Researcher: Which surface does this minibinder cover on its target, the UPF0457 protein BC_3525 from Bacillus cereus?

Target sequence: MLGINVKKTNEELIISWQLAEITIPLRDVIEVTEDATYAGVEEVDVIRIGTAYGTTDRILIKTVKQNYVLFTTNKVAILNAIHA

Starting binder: DIIIPSKEERLIFMDVFLSFVDDYRYNPKLVEAWRNIKFPKRMIEVMLVLVDKQREELKYLRKTKKDKAYYSMAIKASYAMKELLKYKLKKLNQ

Predicted structure:
């Protein structure tokens, strides 16, 4: 099983998981939080990337178009990529 | 012409399918957001074959397991995923 990878370019976040790829313009990103409670976002309004089973970390990415929750075991690497 | 999924592709499909089912369970309208998730063309073709096979396995599990409501929902999700995959393949051929 491949984990979640996040790469940041000058203009975009690129999220990869199991050959799936999501591209989010940086200007669309509203908030990135580590809170498992979805930071006020309803569970019915979020796309879940990764598997909840066997993962300990949750990263919420709020955007103007769609909210995402990343299920991961490596939040430090992902947050470092987002904030680089 | 004949798609024969690899072992790795089957494992990838299962991870992706379960993630899709989870989102569908919370809100079937989230299928629209899945249109923005990109996959390689080969993987879309593989998933089209595997989603039909997975649906038949879910039907069997529904008959043999106690959580019939979950499996009924997952079967519905499998049809939604097939429509999503058809959409993605059509878009790539444009």
């Amino acid at each position: 099983m491949l984990g979640i990878n996040v790469k940041k370019t000058n203009e975009e976040l690129i999220i990869s998981w199991q050959l799936a790829e999501i591209t989010i313009p940086l200007r669309d990103v509203i908030e990135v939080t580590e809170d498992a409670t979805y930071a006020g976002v309803e569970e019915v309004d979020v796309i879940r990337i990764g598997t909840a089973y066997g993962t300990t970390d949750r990263i919420l990415i709020k955007t103007v178009k769609q909210n995402y929750v990343l299920f991961t075991t490596n939040k430090v690497a992902i947050l470092n990529a987002i904030h680089a | 012409d004949i798609i024969i999924p690899s072992k790795e592709e089957r494992l990838i499909f299962m991870d992706v399918f379960l993630s899709f089912v989870d989102d569908y369970r919370y809100n079937p309208k989230l299928v629209e957001a899945w249109r923005n998730i990109k996959f390689p063309k080969r993987m879309i073709e593989v998933m089209l074959v595997l989603v039909d096979k997975q649906r038949e396995e879910l039907k069997y599990l529904r008959k043999t397991k106690k959580d019939k409501a979950y499996y009924s929902m997952a079967i519905k999700a499998s049809y939604a995923m097939k429509e999503l995959l058809k959409y993605k393949l059509k878009k790539l051929n444009q």

Modeller: It covers two stretches of strand and loop, Trp17 to Ile22 and Glu43 to Thr51, plus Gln66. The structures and binding effects are all computed estimates, untested by experiment.

Researcher: Is the binder mutant D23L, I37T, K38Y a predicted upgrade or downgrade?

Modeller: A large downgrade, with no reliable pose. In the starting design, Asp23 bonds to the backbone and side chain of target Arg48, Ile37 rests against target Ala20 and Ile22, and Lys38 makes a backbone hydrogen bond with target Glu21. Blame cannot be divided among the three mutations.

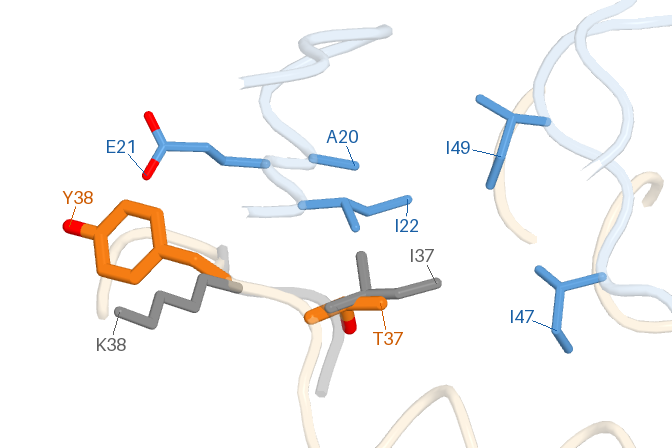
I37T and K38Y overlaid on the earlier pose near target Ala20, Glu21 and Ile22, with old side chains gray, new ones orange and target residues blue. Here and below, any dashes link polar atoms that lie close in one sampled model; the text goes by what most predictions agree on, which may be fewer bonds.

Researcher: Tell me if K38F alone compromises predicted binding.

Modeller: Yes, severely, and the placement becomes uncertain. This binder loop residue holds target Glu21 through its backbone, which phenylalanine also has, so that contact doesn't explain the loss.

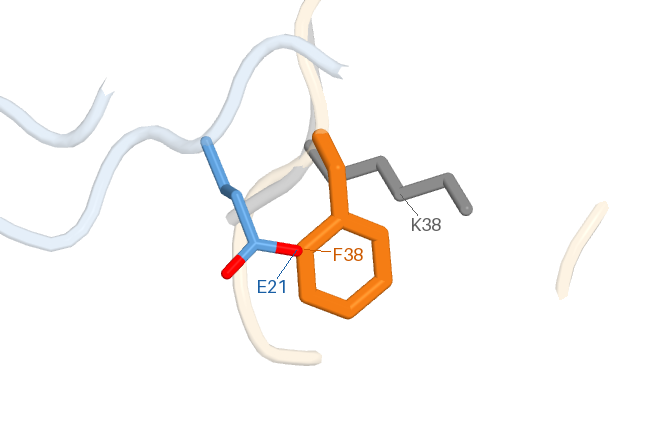
K38F beside target Glu21.

Researcher: Characterise the predicted outcome of K38N.

Modeller: Impaired binding. The backbone bond to target Glu21 survives, though binder Leu30 loses touch with target Ile47. Perhaps lysine's positive charge suits the acidic Glu21, an attraction neither asparagine nor phenylalanine offers.

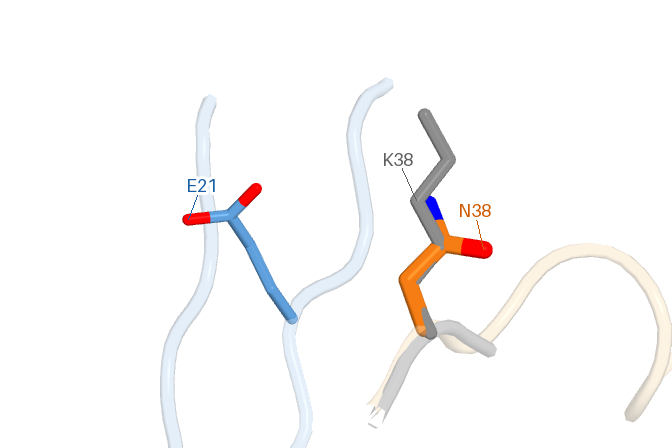
K38N beside target Glu21.

Researcher: Is I12L expected to be an upgrade or a downgrade?

Modeller: A steep downgrade, without a trustworthy pose. Ile12, in the binder's first helix, sits against target Gln18 and Leu19. Leucine is equally large and greasy but branches farther out, so shape may matter here.

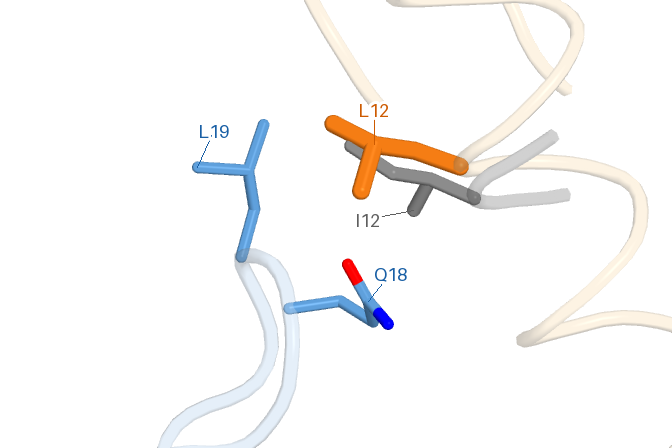
I12L near target Gln18 and Leu19.

Researcher: Does I37N compromise binding in the model?

Modeller: Yes, badly, and no convincing complex emerges. Binder Ile37 reaches from a loop to target Ala20 and Ile22. A polar amide probably makes a poor partner for those nonpolar side chains.

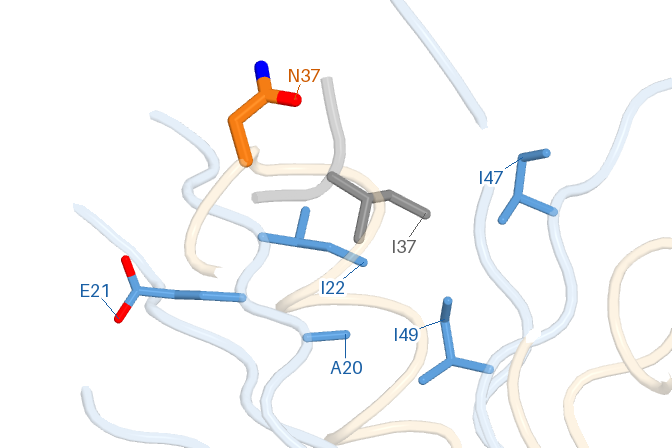
I37N overlaid on the earlier pose near target Ala20 and Ile22.

Researcher: Characterise the computed outcome of D23N.

Modeller: Improved binding, making this the working design. Asn23, in the binder's first helix, keeps the hydrogen bond to target Arg48's backbone and lies against that residue. It gives up the salt bridge and the contact with target Ile47, and binder Asp15 and Leu30 also shed some packing. I infer that a neutral amide suits this spot, since a charge held near backbone is costly to strip of water.

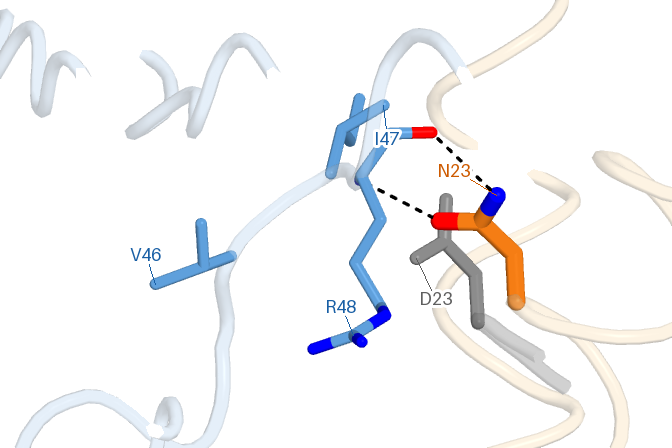
D23N near target Val46, Ile47 and Arg48.

Researcher: Is S19E, N27Q, I37F a predicted upgrade or downgrade on that?

Modeller: A major downgrade, with no dependable pose. In the working design, Ser19 touches target Trp17 and bonds to target Arg48's backbone, Asn27 bonds to target Asp45, and Ile37 meets target Ala20 and Ile22. Each replacement is larger, so crowding is possible, but none is tested alone.

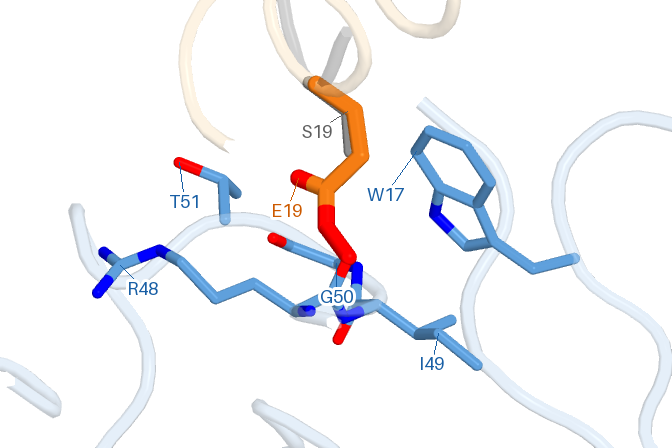
S19E near target Trp17, Arg48 and Gly50.

Researcher: Tell me if F39D is expected to compromise binding.

Modeller: Yes, heavily, leaving the pose unresolved. Phe39, in a binder loop, covers target Leu19 and Ala20. Aspartate swaps a broad nonpolar ring for a small charged group, which likely suits that greasy patch poorly.

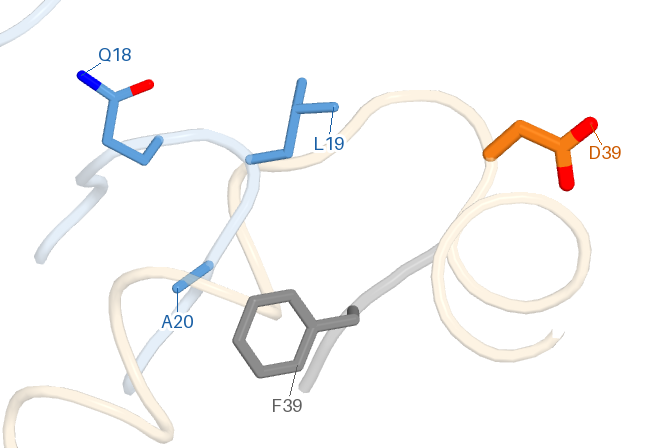
F39D overlaid on the earlier pose near target Leu19 and Ala20.

Researcher: Characterise the prediction for D15E, V16P, K38H.

Modeller: Greatly impaired binding, despite added contacts. Glu15 keeps aspartate's bond to target Gln18 and also reaches target Trp17 and Thr51. Pro16 touches target Gln18 where valine touched Trp17, and His38 keeps the backbone bond to target Glu21. Binder Trp34 gains target Trp17, while binder Phe39 loses target Leu19. Proline could strain the first helix, and Lys38's charge is gone, but neither cause is isolated.

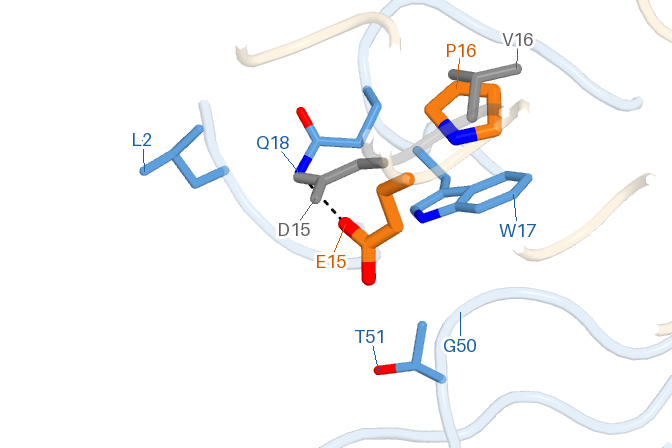
D15E and V16P near target Trp17, Gln18 and Thr51.

Researcher: Is D15E, S19T, Y26K a modelled upgrade or downgrade?

Modeller: An upgrade, and all three first-helix mutations enter the working design. Glu15 touches target Gln18 without aspartate's hydrogen bond. Thr19 stays against target Trp17 and trades serine's bond to the Arg48 backbone for contact with target Gly50. Lys26 touches target Arg48, as tyrosine did, and adds a salt bridge to target Glu43. Binder Trp34 gains target Trp17, while binder Ile37 and Phe39 lose target Ala20 and Leu19 respectively. The new charge pair may help, but the credit belongs to the set.

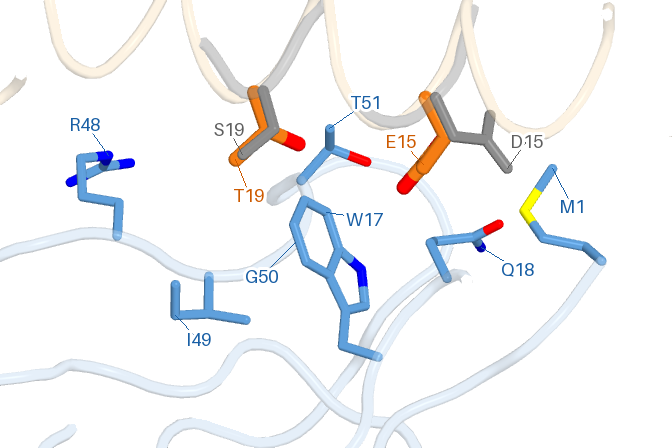
S19T and D15E near target Trp17, Gln18 and Gly50.

Researcher: Tell me if D22N compromises predicted binding.

Modeller: No, binding is about the same, and the working design keeps Asp22. Asparagine at this first-helix position only grazes target Arg48, where aspartate forms a salt bridge, and binder Glu15 picks up target Trp17. That bridge seems to contribute little.

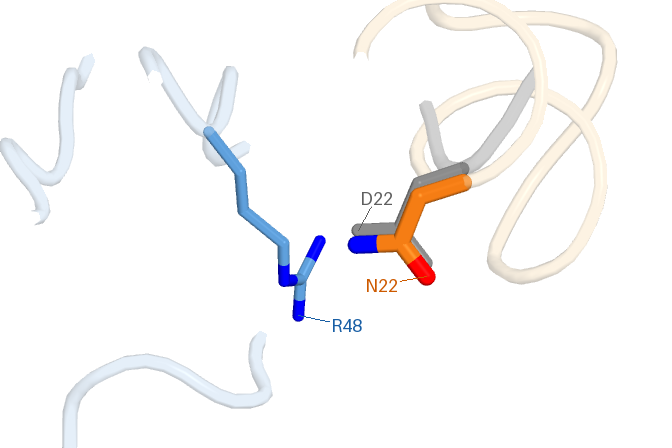
D22N beside target Arg48.

Researcher: Characterise the expected outcome of L30S.

Modeller: Improved binding, so Ser30 joins the working design. Leucine in the binder's second helix leans on target Asp45 and Val46, whereas serine merely brushes target Ile47. A small polar residue might sit more easily near the acidic loop, but the contacts don't account for the gain.

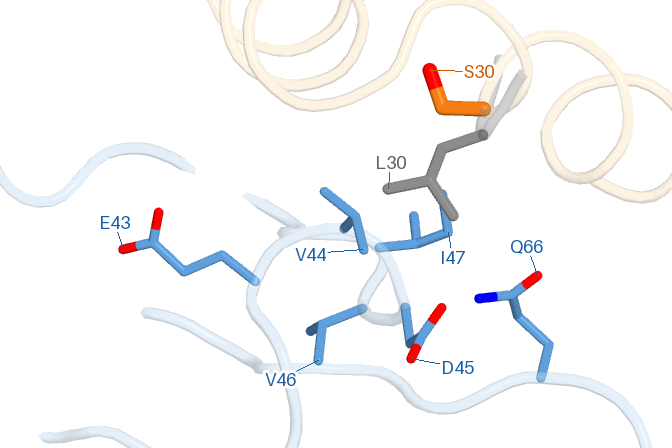
L30S near target Asp45, Val46 and Ile47.

Researcher: Is E15R, A33L, F39S a predicted upgrade or downgrade?

Modeller: A large downgrade. Arg15 keeps glutamate's contacts with target Trp17 and Gln18, bonds to Gln18 and reaches target Leu2. Leu33 meets target Ile47 and Gln66, as alanine did. Ser39 hardly reaches target Ala20, which phenylalanine covered. Binder Thr19 and Ile37 gain contacts, but binder Trp34 leaves target Trp17. Losing the ring at 39 is a plausible cause, consistent with F39D, though the other mutations may contribute.

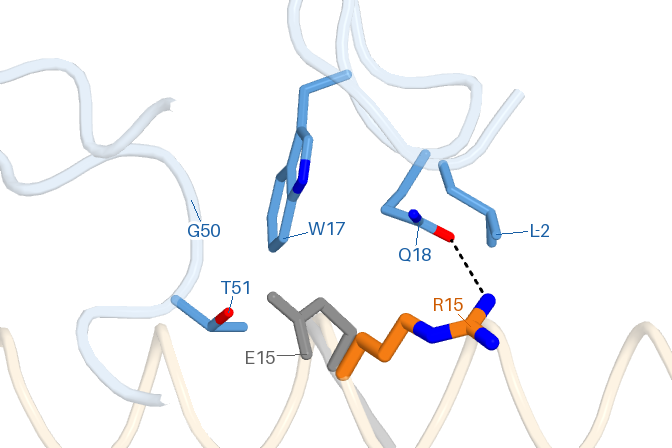
E15R near target Leu2, Trp17 and Gln18.

Researcher: Does the model suggest that P40M compromises binding?

Modeller: Yes, it weakens it. Binder Pro40 nestles against target Leu19, which methionine scarcely reaches. Binder Met43 loses Leu19 too, although binder Glu15 gains target Thr51. Proline's rigidity may hold this loop and the following helix in place.

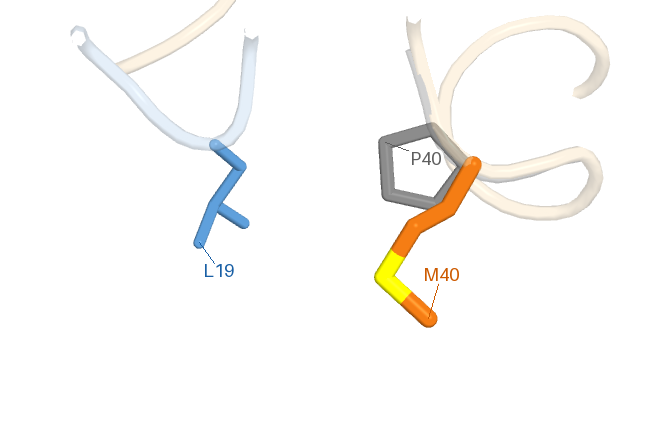
P40M beside target Leu19.

Researcher: Characterise the computed outcome of N23Y.

Modeller: Severely impaired binding, with no credible pose. Binder Asn23 sits close enough to bond to target Arg48's backbone, and a tyrosine ring is probably too bulky to take its place.

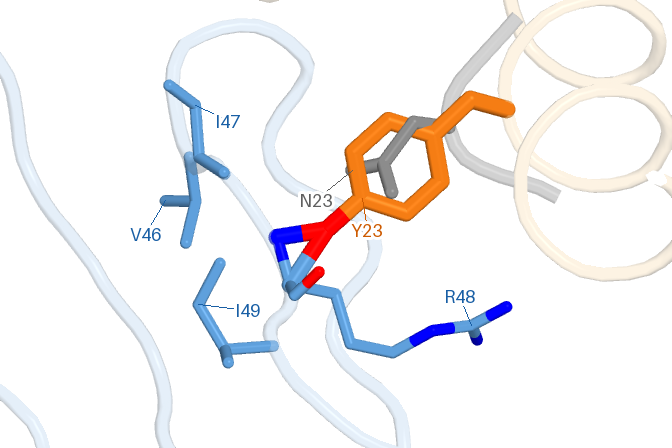
N23Y near target Ile47, Arg48 and Ile49.

Researcher: Is N23D an expected upgrade or downgrade?

Modeller: A large downgrade. Binder Asp23 keeps the backbone bond and packing with target Arg48 and adds target Ile47, but forms no salt bridge. Binder Glu15 gains bonds to target Trp17 and Gln18, and binder Ile37 regains target Ala20, so the contacts alone would mislead. As with D23N, the neutral amide is favored, perhaps because an enclosed charge is costly.

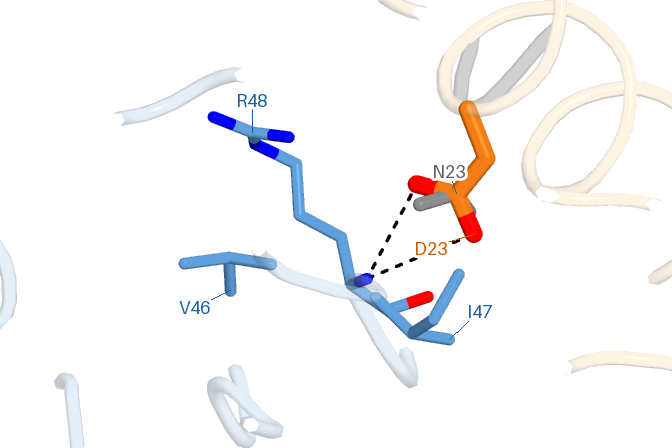
N23D near target Val46, Ile47 and Arg48.

Researcher: Which design is best overall?

Modeller: The one carrying D15E, S19T, D23N, Y26K and L30S. It has a confidently modelled interface and is predicted to bind far better than the starting design.

Final binder: DIIIPSKEERLIFMEVFLTFVDNYRKNPKSVEAWRNIKFPKRMIEVMLVLVDKQREELKYLRKTKKDKAYYSMAIKASYAMKELLKYKLKKLNQ

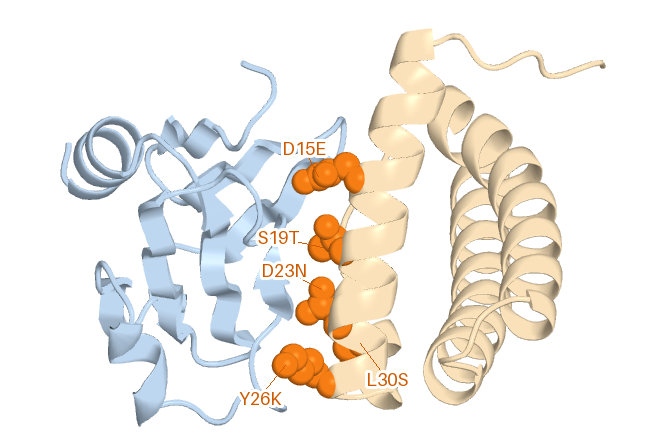
The whole final complex, with the target pale blue, the binder pale orange and side chains that differ from the start as orange spheres.

Researcher: What does this target want from a binder?

Modeller: The predictions favor closely fitting nonpolar cover for target Leu19, Ala20 and Ile22, supplied by binder Ile12, Ile37, Phe39, Pro40 and Met43. They favor lysine at binder position 38, beside target Glu21, neutral asparagine at 23, against target Arg48's backbone, and serine over leucine at 30. Binder Glu15, Thr19 and Lys26 are favored as a set, the first two meeting target Trp17 and the last pairing with target Glu43. The salt bridge from binder Asp22 looks dispensable.

On the binder, the predictions argue against a negative charge or a bulky ring at 23, polar replacements at 37 or 39, and giving up Lys38 or Pro40. Even leucine for isoleucine at 12 is disfavored.